# Tuning a minibinder against surfactin synthase subunit 3

The target is surfactin synthase subunit 3 from Streptomyces, or possibly a single domain of it: MTNRVEQSAAQIWTEVLKPGFGEEGHSFFALSGQSVSAMRIVARLESELGIEFDISVLFDDPDRDTFVRTVAAAAAAAADDGASHAA

The starting design is a 64-residue minibinder: MPFDPEREARRARRLYGRRVAGNPRLRRLLFALEEMAREAGDDEQFLRILRRAFRLFRERARAA

The site on the target has a hydrophobic stretch that includes Phe29, Met39, Val42, Ala43, Ile55 and Phe59, along with several serines and the acidic Glu46, Glu52, Asp54 and Asp60. The binder meets it with helices 2 and 3. All structures and binding effects here are computed predictions, not experimental findings. Each variant is built on the best design so far and compared with it.

## Histidine in place of Met36, valine in place of Ile49

Problem: The binder's Met36, on helix 2, rests against target Ser35, Met39 and Ile55. Its Ile49, on helix 3, covers target Met39, Val42 and Ala43. Do histidine and valine reduce predicted affinity?

Solution: Yes, sharply, and no reliable binding pose emerges. Adding polarity and trimming a side chain could each weaken hydrophobic packing. The starting design stays.

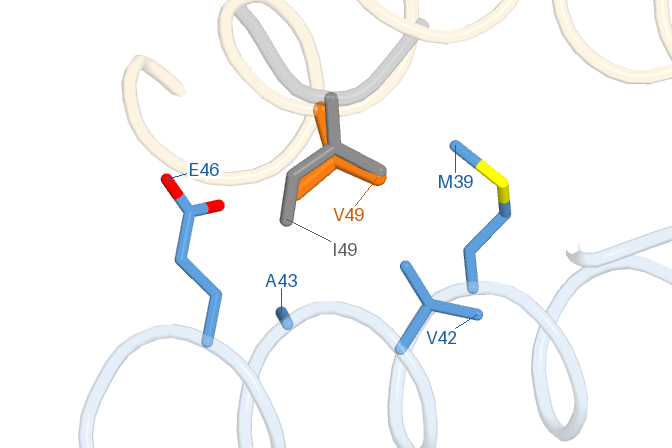
Valine in place of Ile49, with the old side chain gray, the new one orange, and target Met39, Val42, Ala43 and Glu46 blue. Only one of the repeated predictions is pictured each time, with dashes for its possible hydrogen bonds; the description keeps to bonds found in a majority of the models.

## Tyrosine in place of Arg25

Problem: Arg25, on binder helix 2, forms a salt bridge with target Asp60. Would you expect tyrosine to help the binder engage?

Solution: No, predicted engagement seems unaffected, and the mutation is not kept. Tyrosine hydrogen-bonds to target Ser56 and leans on Phe59 and Asp60, perhaps offsetting the lost salt bridge.

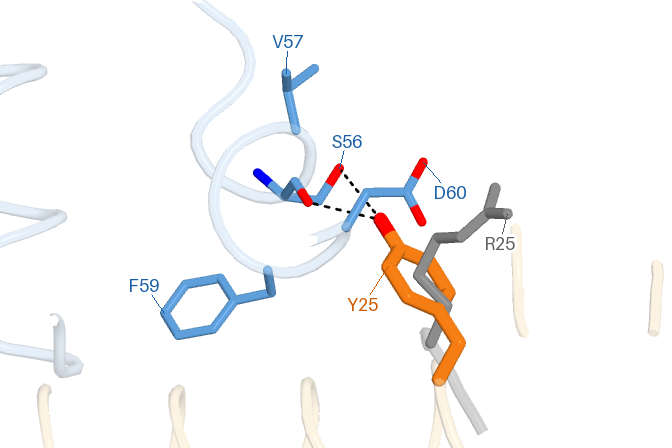
Tyrosine in place of Arg25, beside target Ser56, Val57, Phe59 and Asp60.

## Leucine in place of Arg28, tryptophan in place of Ile49

Problem: Binder Arg28, on helix 2, lies against target Phe29 and Phe59, while binder Ile49 covers the patch around target Val42. Is a variant with leucine and tryptophan a downgrade?

Solution: Yes, a large predicted downgrade with no dependable pose, so it is dropped. Tryptophan may be too bulky, or leucine too short to reach the rings.

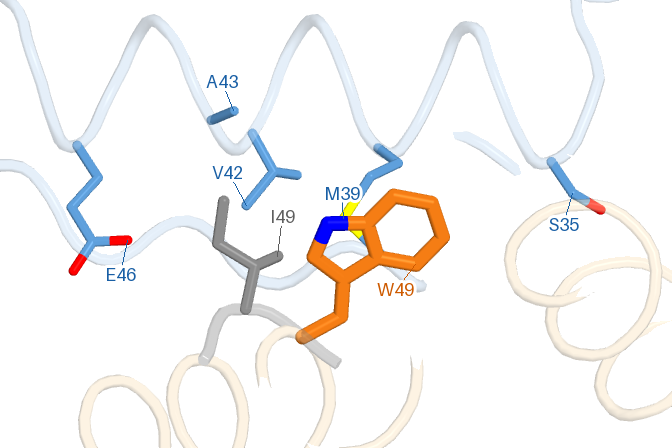
Tryptophan in place of Ile49, overlaid on the earlier pose with target Ser35, Met39, Val42, Ala43 and Glu46.

## Phenylalanine in place of Leu29, glutamate in place of Arg60

Problem: Leu29, on binder helix 2, touches target Ser56. Binder Arg60, on helix 3, pairs with target Asp54. Do these mutations reduce modelled affinity?

Solution: Yes, greatly. The binder cannot be placed with confidence, and the pair is discarded. Glutamate may be repelled by the acidic surface, though this variant cannot separate the two effects.

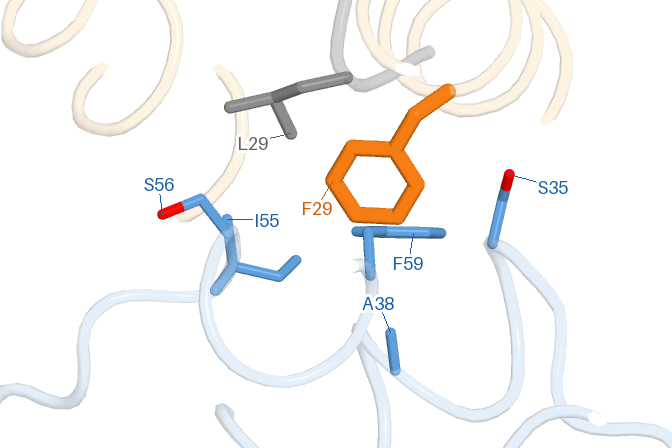
Phenylalanine in place of Leu29, overlaid on the earlier pose with target Ser35, Ala38, Ile55, Ser56 and Phe59.

## Lysine in place of Arg25, arginine in place of Leu56

Problem: Binder Arg25 pairs with target Asp60, while Leu56, on binder helix 3, only grazes target Phe53 and Asp54. Should lysine and arginine help engagement?

Solution: Yes, they are predicted to help, and both carry forward. Lys25 hardly reaches Asp60, but Arg56 settles against Asp54. Binder Glu35 and Phe46 also gain contact with target Ser35 and Ala43, respectively. A positive charge near Asp54 is plausibly useful, but neither mutation is tested alone here.

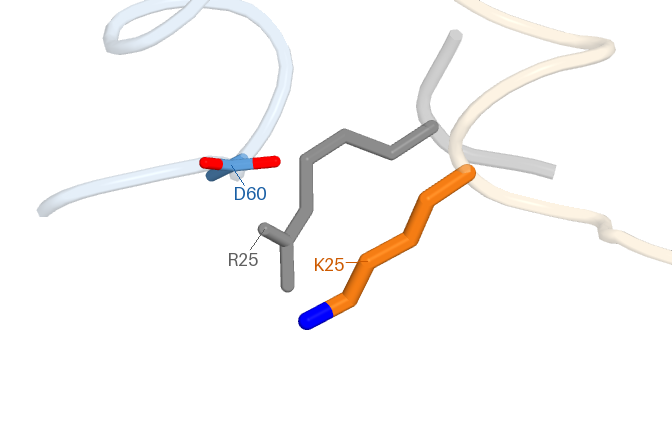
Lysine in place of Arg25, near target Asp60.

## Proline in place of Arg52

Problem: Arg52, on binder helix 3, makes salt bridges with target Glu46 and Glu52. Should the proline variant be considered a downgrade?

Solution: Yes, the prediction is far worse and offers no trustworthy pose. Proline removes the charge and, lacking a backbone amide hydrogen, probably disturbs the helix. Arg52 stays.

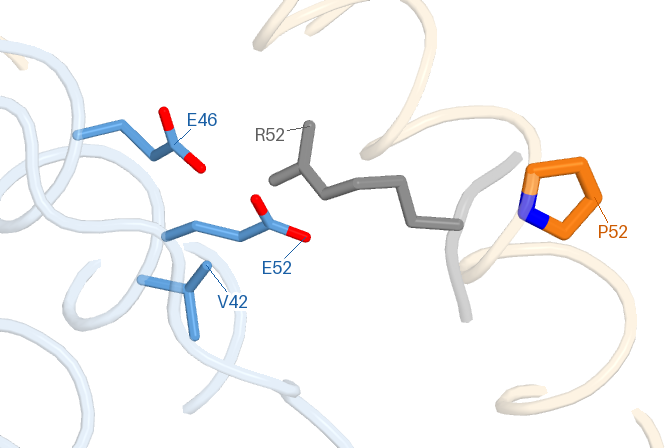
Proline in place of Arg52, with target Val42, Glu46 and Glu52.

## Glutamate in place of Gln45

Problem: Gln45, on binder helix 3, touches target Ala43 and hydrogen-bonds to its backbone. Does glutamate reduce predicted affinity?

Solution: Yes, severely, leaving the pose uncertain. Glutamate has a similar shape but cannot donate a hydrogen bond to a backbone carbonyl, and target Glu46 may repel it. Gln45 stays.

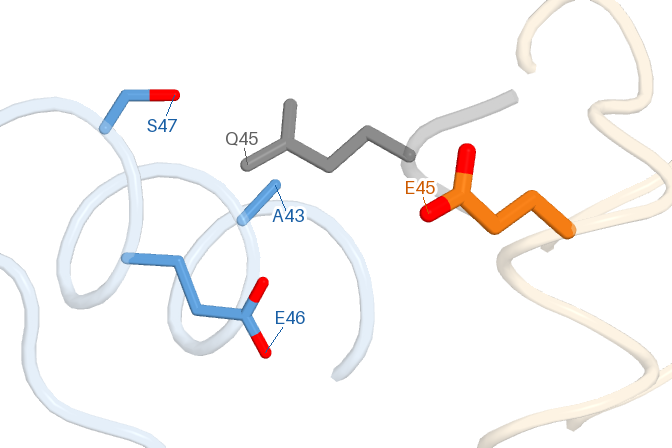
Glutamate in place of Gln45, overlaid on the earlier pose with target Ala43, Glu46 and Ser47.

## Tyrosine in place of Arg28, asparagine in place of Arg52

Problem: Binder Arg28 touches target Phe29 and hydrogen-bonds to the backbone of Phe59. Binder Arg52 bridges target Glu46 and Glu52. Would you expect tyrosine and asparagine to help?

Solution: No, they are expected to hinder engagement badly. No convincing pose appears, and neither is kept. Short, neutral asparagine cannot replace the salt bridges, though either mutation could contribute.

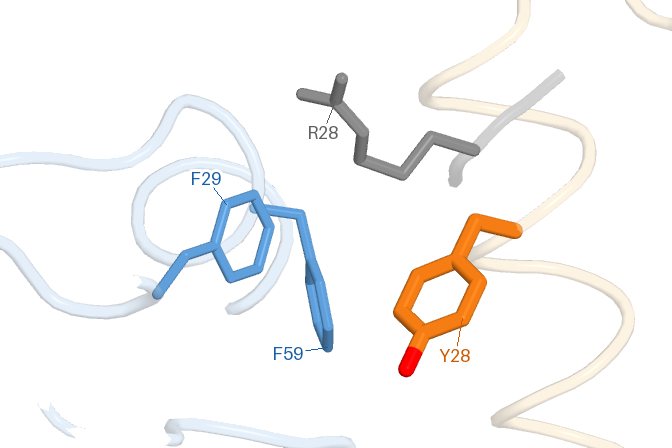
Tyrosine in place of Arg28, overlaid on the earlier pose with target Phe29 and Phe59.

## Valine in place of Met36

Problem: Binder Met36 now nestles among target Ser35, Met39, Ile55 and Phe59. Is valine a step down from the best design so far?

Solution: Yes, a long step down in the prediction, with no settled pose. Valine is hydrophobic too, but it probably lacks the reach, and its branched shape suits helices less well. Met36 stays.

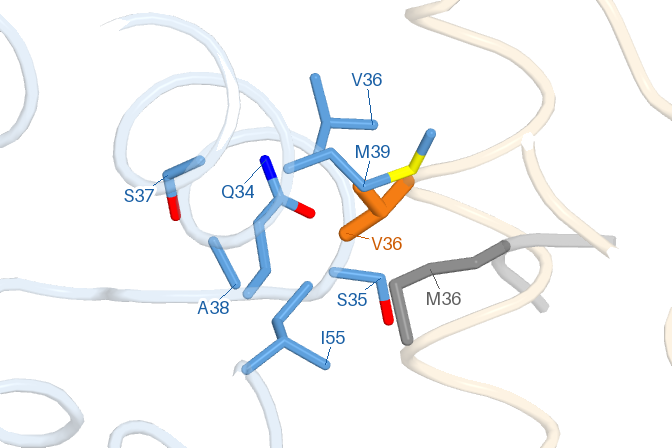
Valine in place of Met36, overlaid on the earlier pose with target Gln34 through Met39 and Ile55.

## Histidine in place of Phe46

Problem: Phe46, on binder helix 3, sits against target Met39 and Ala43. Does histidine reduce affinity?

Solution: No, it raises predicted affinity and joins the best design so far. His46 touches only Met39. Binder Met36 loses its contact with that residue, and binder Arg60 loses a hydrogen bond to target Ser56. These contacts do not explain the gain.

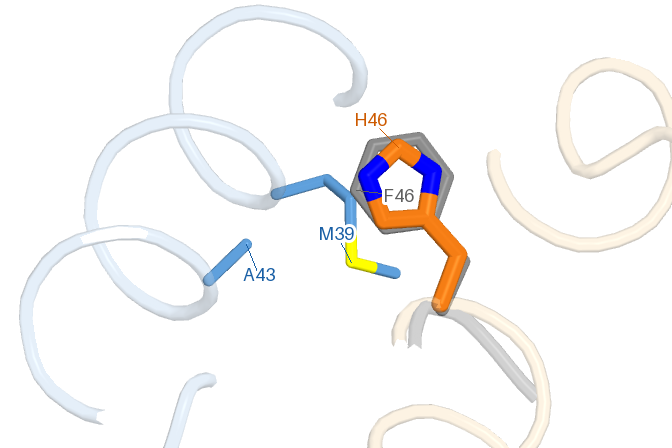
Histidine in place of Phe46, beside target Met39 and Ala43.

## Methionine in place of His46

Problem: Binder His46 rests on target Met39. Would flexible, hydrophobic methionine help engagement?

Solution: No, it is predicted to hinder it, so His46 stays. Methionine reaches target Met39 and Ala43. Elsewhere, binder Lys25 meets target Asp60, and binder Met36 regains target Met39 as Ile49 loses it. The position may prefer a more polar side chain to extra packing.

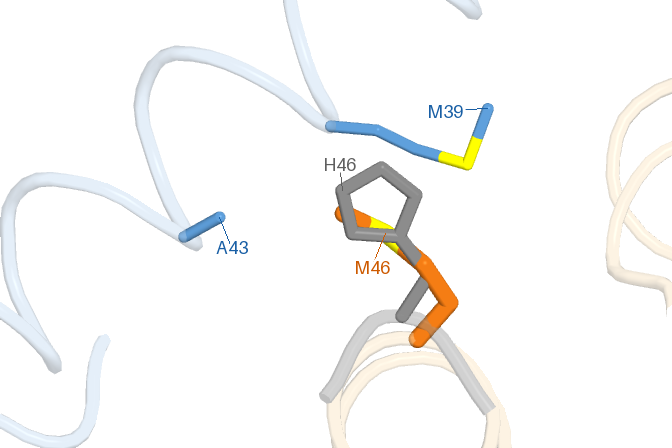
Methionine in place of His46, beside target Met39 and Ala43.

## Tryptophan in place of Ile49

Problem: Binder Ile49 now contacts target Met39, Val42, Ala43, Glu46 and Ile55. Is tryptophan alone a downgrade?

Solution: Yes, a major computed downgrade without a credible pose. The large indole probably cannot fit where isoleucine sits snugly. Ile49 stays.

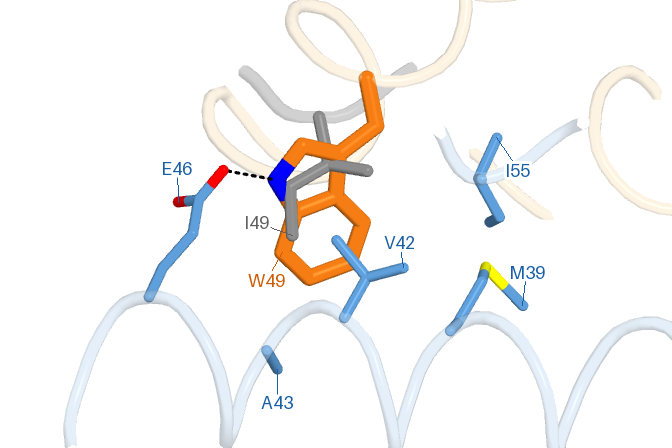
Tryptophan in place of Ile49, among target Met39, Val42, Ala43, Glu46 and Ile55.

## Phenylalanine in place of Leu29

Problem: Binder Leu29 lies against target Ser56 and Phe59. Does phenylalanine alone reduce affinity?

Solution: No, modelled affinity rises, and the mutation is kept. The partners are unchanged, but an aromatic ring may fit better against Phe59. This points to glutamate at binder position 60 as the trouble in the earlier pair, although the surrounding design has also changed.

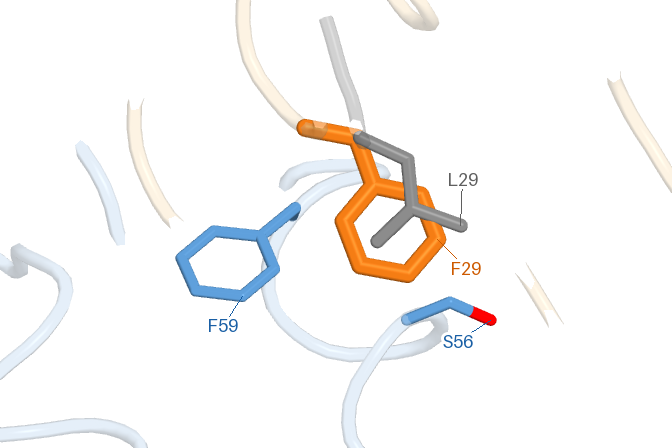
Phenylalanine in place of Leu29, with target Ser56 and Phe59.

## Proline in place of Ile49, glutamate in place of Arg52

Problem: Binder Ile49 covers target Met39, Val42, Ala43 and Glu46, and binder Arg52 pairs with target Glu46 and Glu52. Would you expect proline and glutamate to help?

Solution: No, predicted engagement suffers heavily, and both are dropped. Pro49 just brushes target Ile55, and the new glutamate finds no lasting partner. The binder shifts: its Glu35 and Gln45 lose target Ser35 and Ala43, while its Arg56 meets target Ser56. Helix distortion and charge repulsion are both plausible causes.

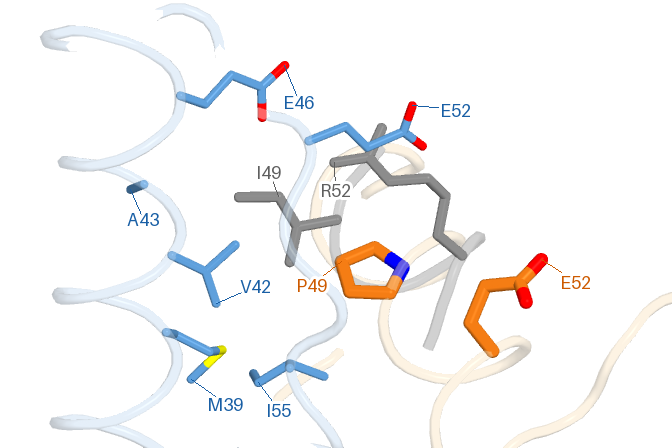
Proline in place of Ile49 and glutamate in place of Arg52, with target Met39, Val42, Ala43, Glu46, Glu52 and Ile55.

## Threonine in place of Ala32, tryptophan in place of Met36

Problem: On binder helix 2, Ala32 touches target Phe59, and Met36 contacts target Ser35, Met39, Ile55 and Phe59. Should enlarging both count as a downgrade?

Solution: Yes, a steep predicted downgrade, so neither is kept. Both retain their partners, Thr32 adds target Ser35, and Trp36 hydrogen-bonds to that serine's backbone. Binder Glu35 loses its packing there, hinting at crowding.

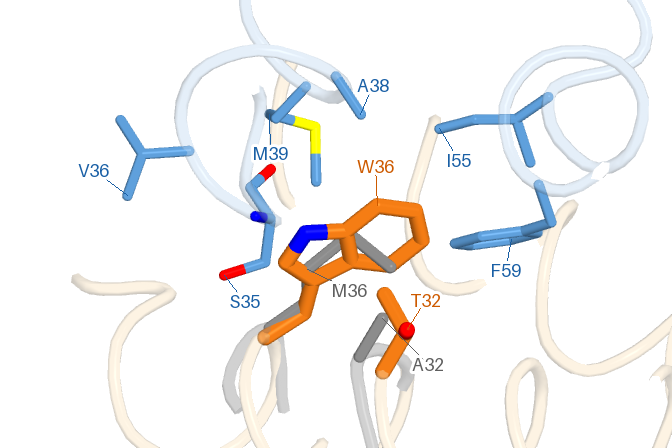
Threonine in place of Ala32 and tryptophan in place of Met36, with target Ser35, Val36, Ala38, Met39, Ile55 and Phe59.

## Histidine in place of Ala32, phenylalanine in place of His46

Problem: Binder Ala32 and His46 touch target Phe59 and Met39, respectively. Do histidine and phenylalanine reduce predicted affinity?

Solution: Yes, they reduce it and are set aside. His32 contacts target Phe29 and Phe59 and hydrogen-bonds to Ser35. Phe46 adds target Ala43, while binder Ile49 loses target Glu46. Undoing the earlier gain at position 46 may explain the drop, leaving the effect of His32 unclear.

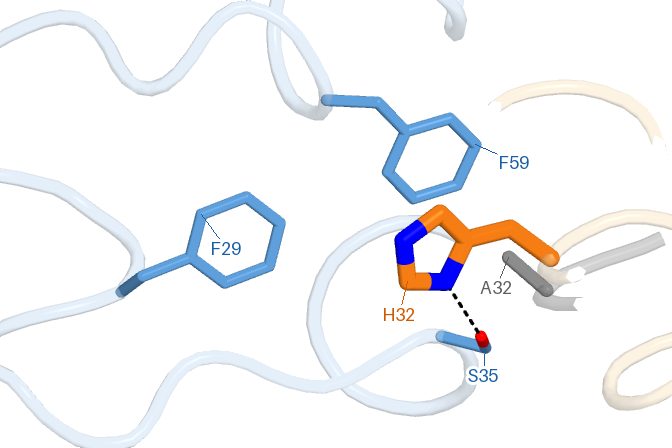
Histidine in place of Ala32, with target Phe29, Ser35 and Phe59.

## Arginine in place of Lys25

Problem: Binder Lys25 makes only glancing contact with target Asp60. Would restoring arginine help engagement?

Solution: No, modelled engagement seems unchanged, so Lys25 stays. Arginine also just skims Asp60, suggesting that little depends on this position.

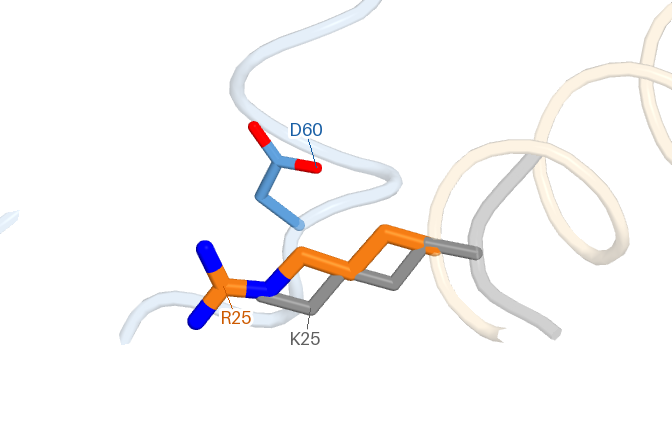
Arginine in place of Lys25, near target Asp60.

## Histidine in place of Arg56

Problem: Binder Arg56 lies along target Asp54 and forms a salt bridge with it. Is the histidine variant a downgrade?

Solution: Yes, a large one in the prediction, and Arg56 stays. Histidine hydrogen-bonds to target Asp54 and Ser56, but the pose shifts. Binder Phe29 leaves target Ser56 for target Phe29 and Gln34, binder Leu26 replaces Ala32 against target Phe59, and binder Glu35 loses its hydrogen bond to target Ser35. Shorter, mostly neutral histidine probably cannot anchor the helix as arginine does.

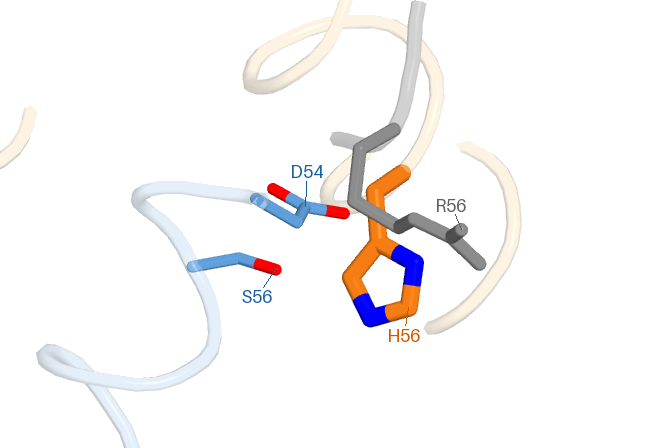
Histidine in place of Arg56, with target Asp54 and Ser56.

## Arginine in place of Lys25, tyrosine in place of Arg28

Problem: Binder Lys25 scarcely reaches target Asp60, and binder Arg28 rests on target Phe29. Do arginine and tyrosine reduce affinity?

Solution: No, they raise predicted affinity, and both are kept. Arg25 settles against Asp60, while Tyr28 contacts target Phe29 and Phe59. Since restoring Arg25 alone makes little difference, tyrosine's aromatic packing is the likelier source of the gain.

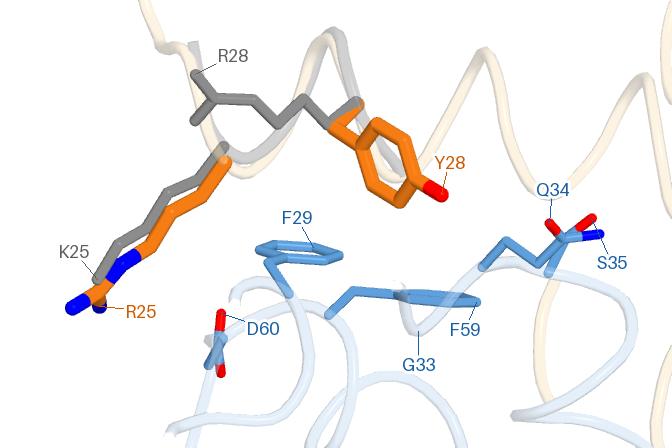
Arginine in place of Lys25 and tyrosine in place of Arg28, with target Phe29, Gly33, Gln34, Ser35, Phe59 and Asp60.

## The final design

That last variant is the best overall: MPFDPEREARRARRLYGRRVAGNPRLRYFLFALEEMAREAGDDEQHLRILRRAFRRFRERARAA

It carries tyrosine in place of Arg28, phenylalanine in place of Leu29, histidine in place of Phe46 and arginine in place of Leu56. It is predicted to be far better than the starting design, and its interface is modelled with confidence.

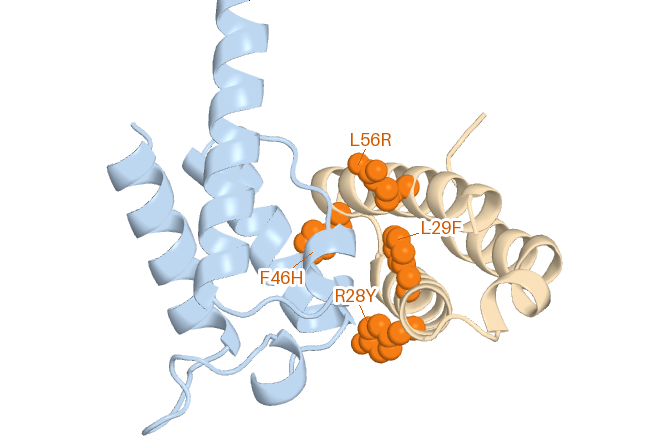
The final complex, with the target pale blue, the binder pale orange, and side chains that differ from the start as orange spheres.

## What this target wants from a binder

The predictions favor aromatic side chains at binder positions 28 and 29, both against target Phe59. Over the hydrophobic patch around target Met39, they favor binder Met36 and Ile49. Fit appears to matter more than bulk there, since valine at 36 and tryptophan at 49 each fare very poorly alone. Alanine is the safest choice at 32, though larger residues appear only in paired mutations.

Along binder helix 3, the predictions favor long, positive side chains facing the target's acids: Arg52 for Glu46 and Glu52, and Arg56 for Asp54. In the final model, binder Arg48 and Arg60 add salt bridges to target Glu46 and Asp60. Binder position 45 appears to need a hydrogen-bond donor such as glutamine, position 46 does better with histidine than with phenylalanine or methionine, and position 25 tolerates arginine, lysine or tyrosine.

The changes to avoid, according to these predictions, are new negative charges facing the acidic surface, prolines within helix 3, and resizing the central hydrophobic residues, even when a larger side chain offers an extra contact.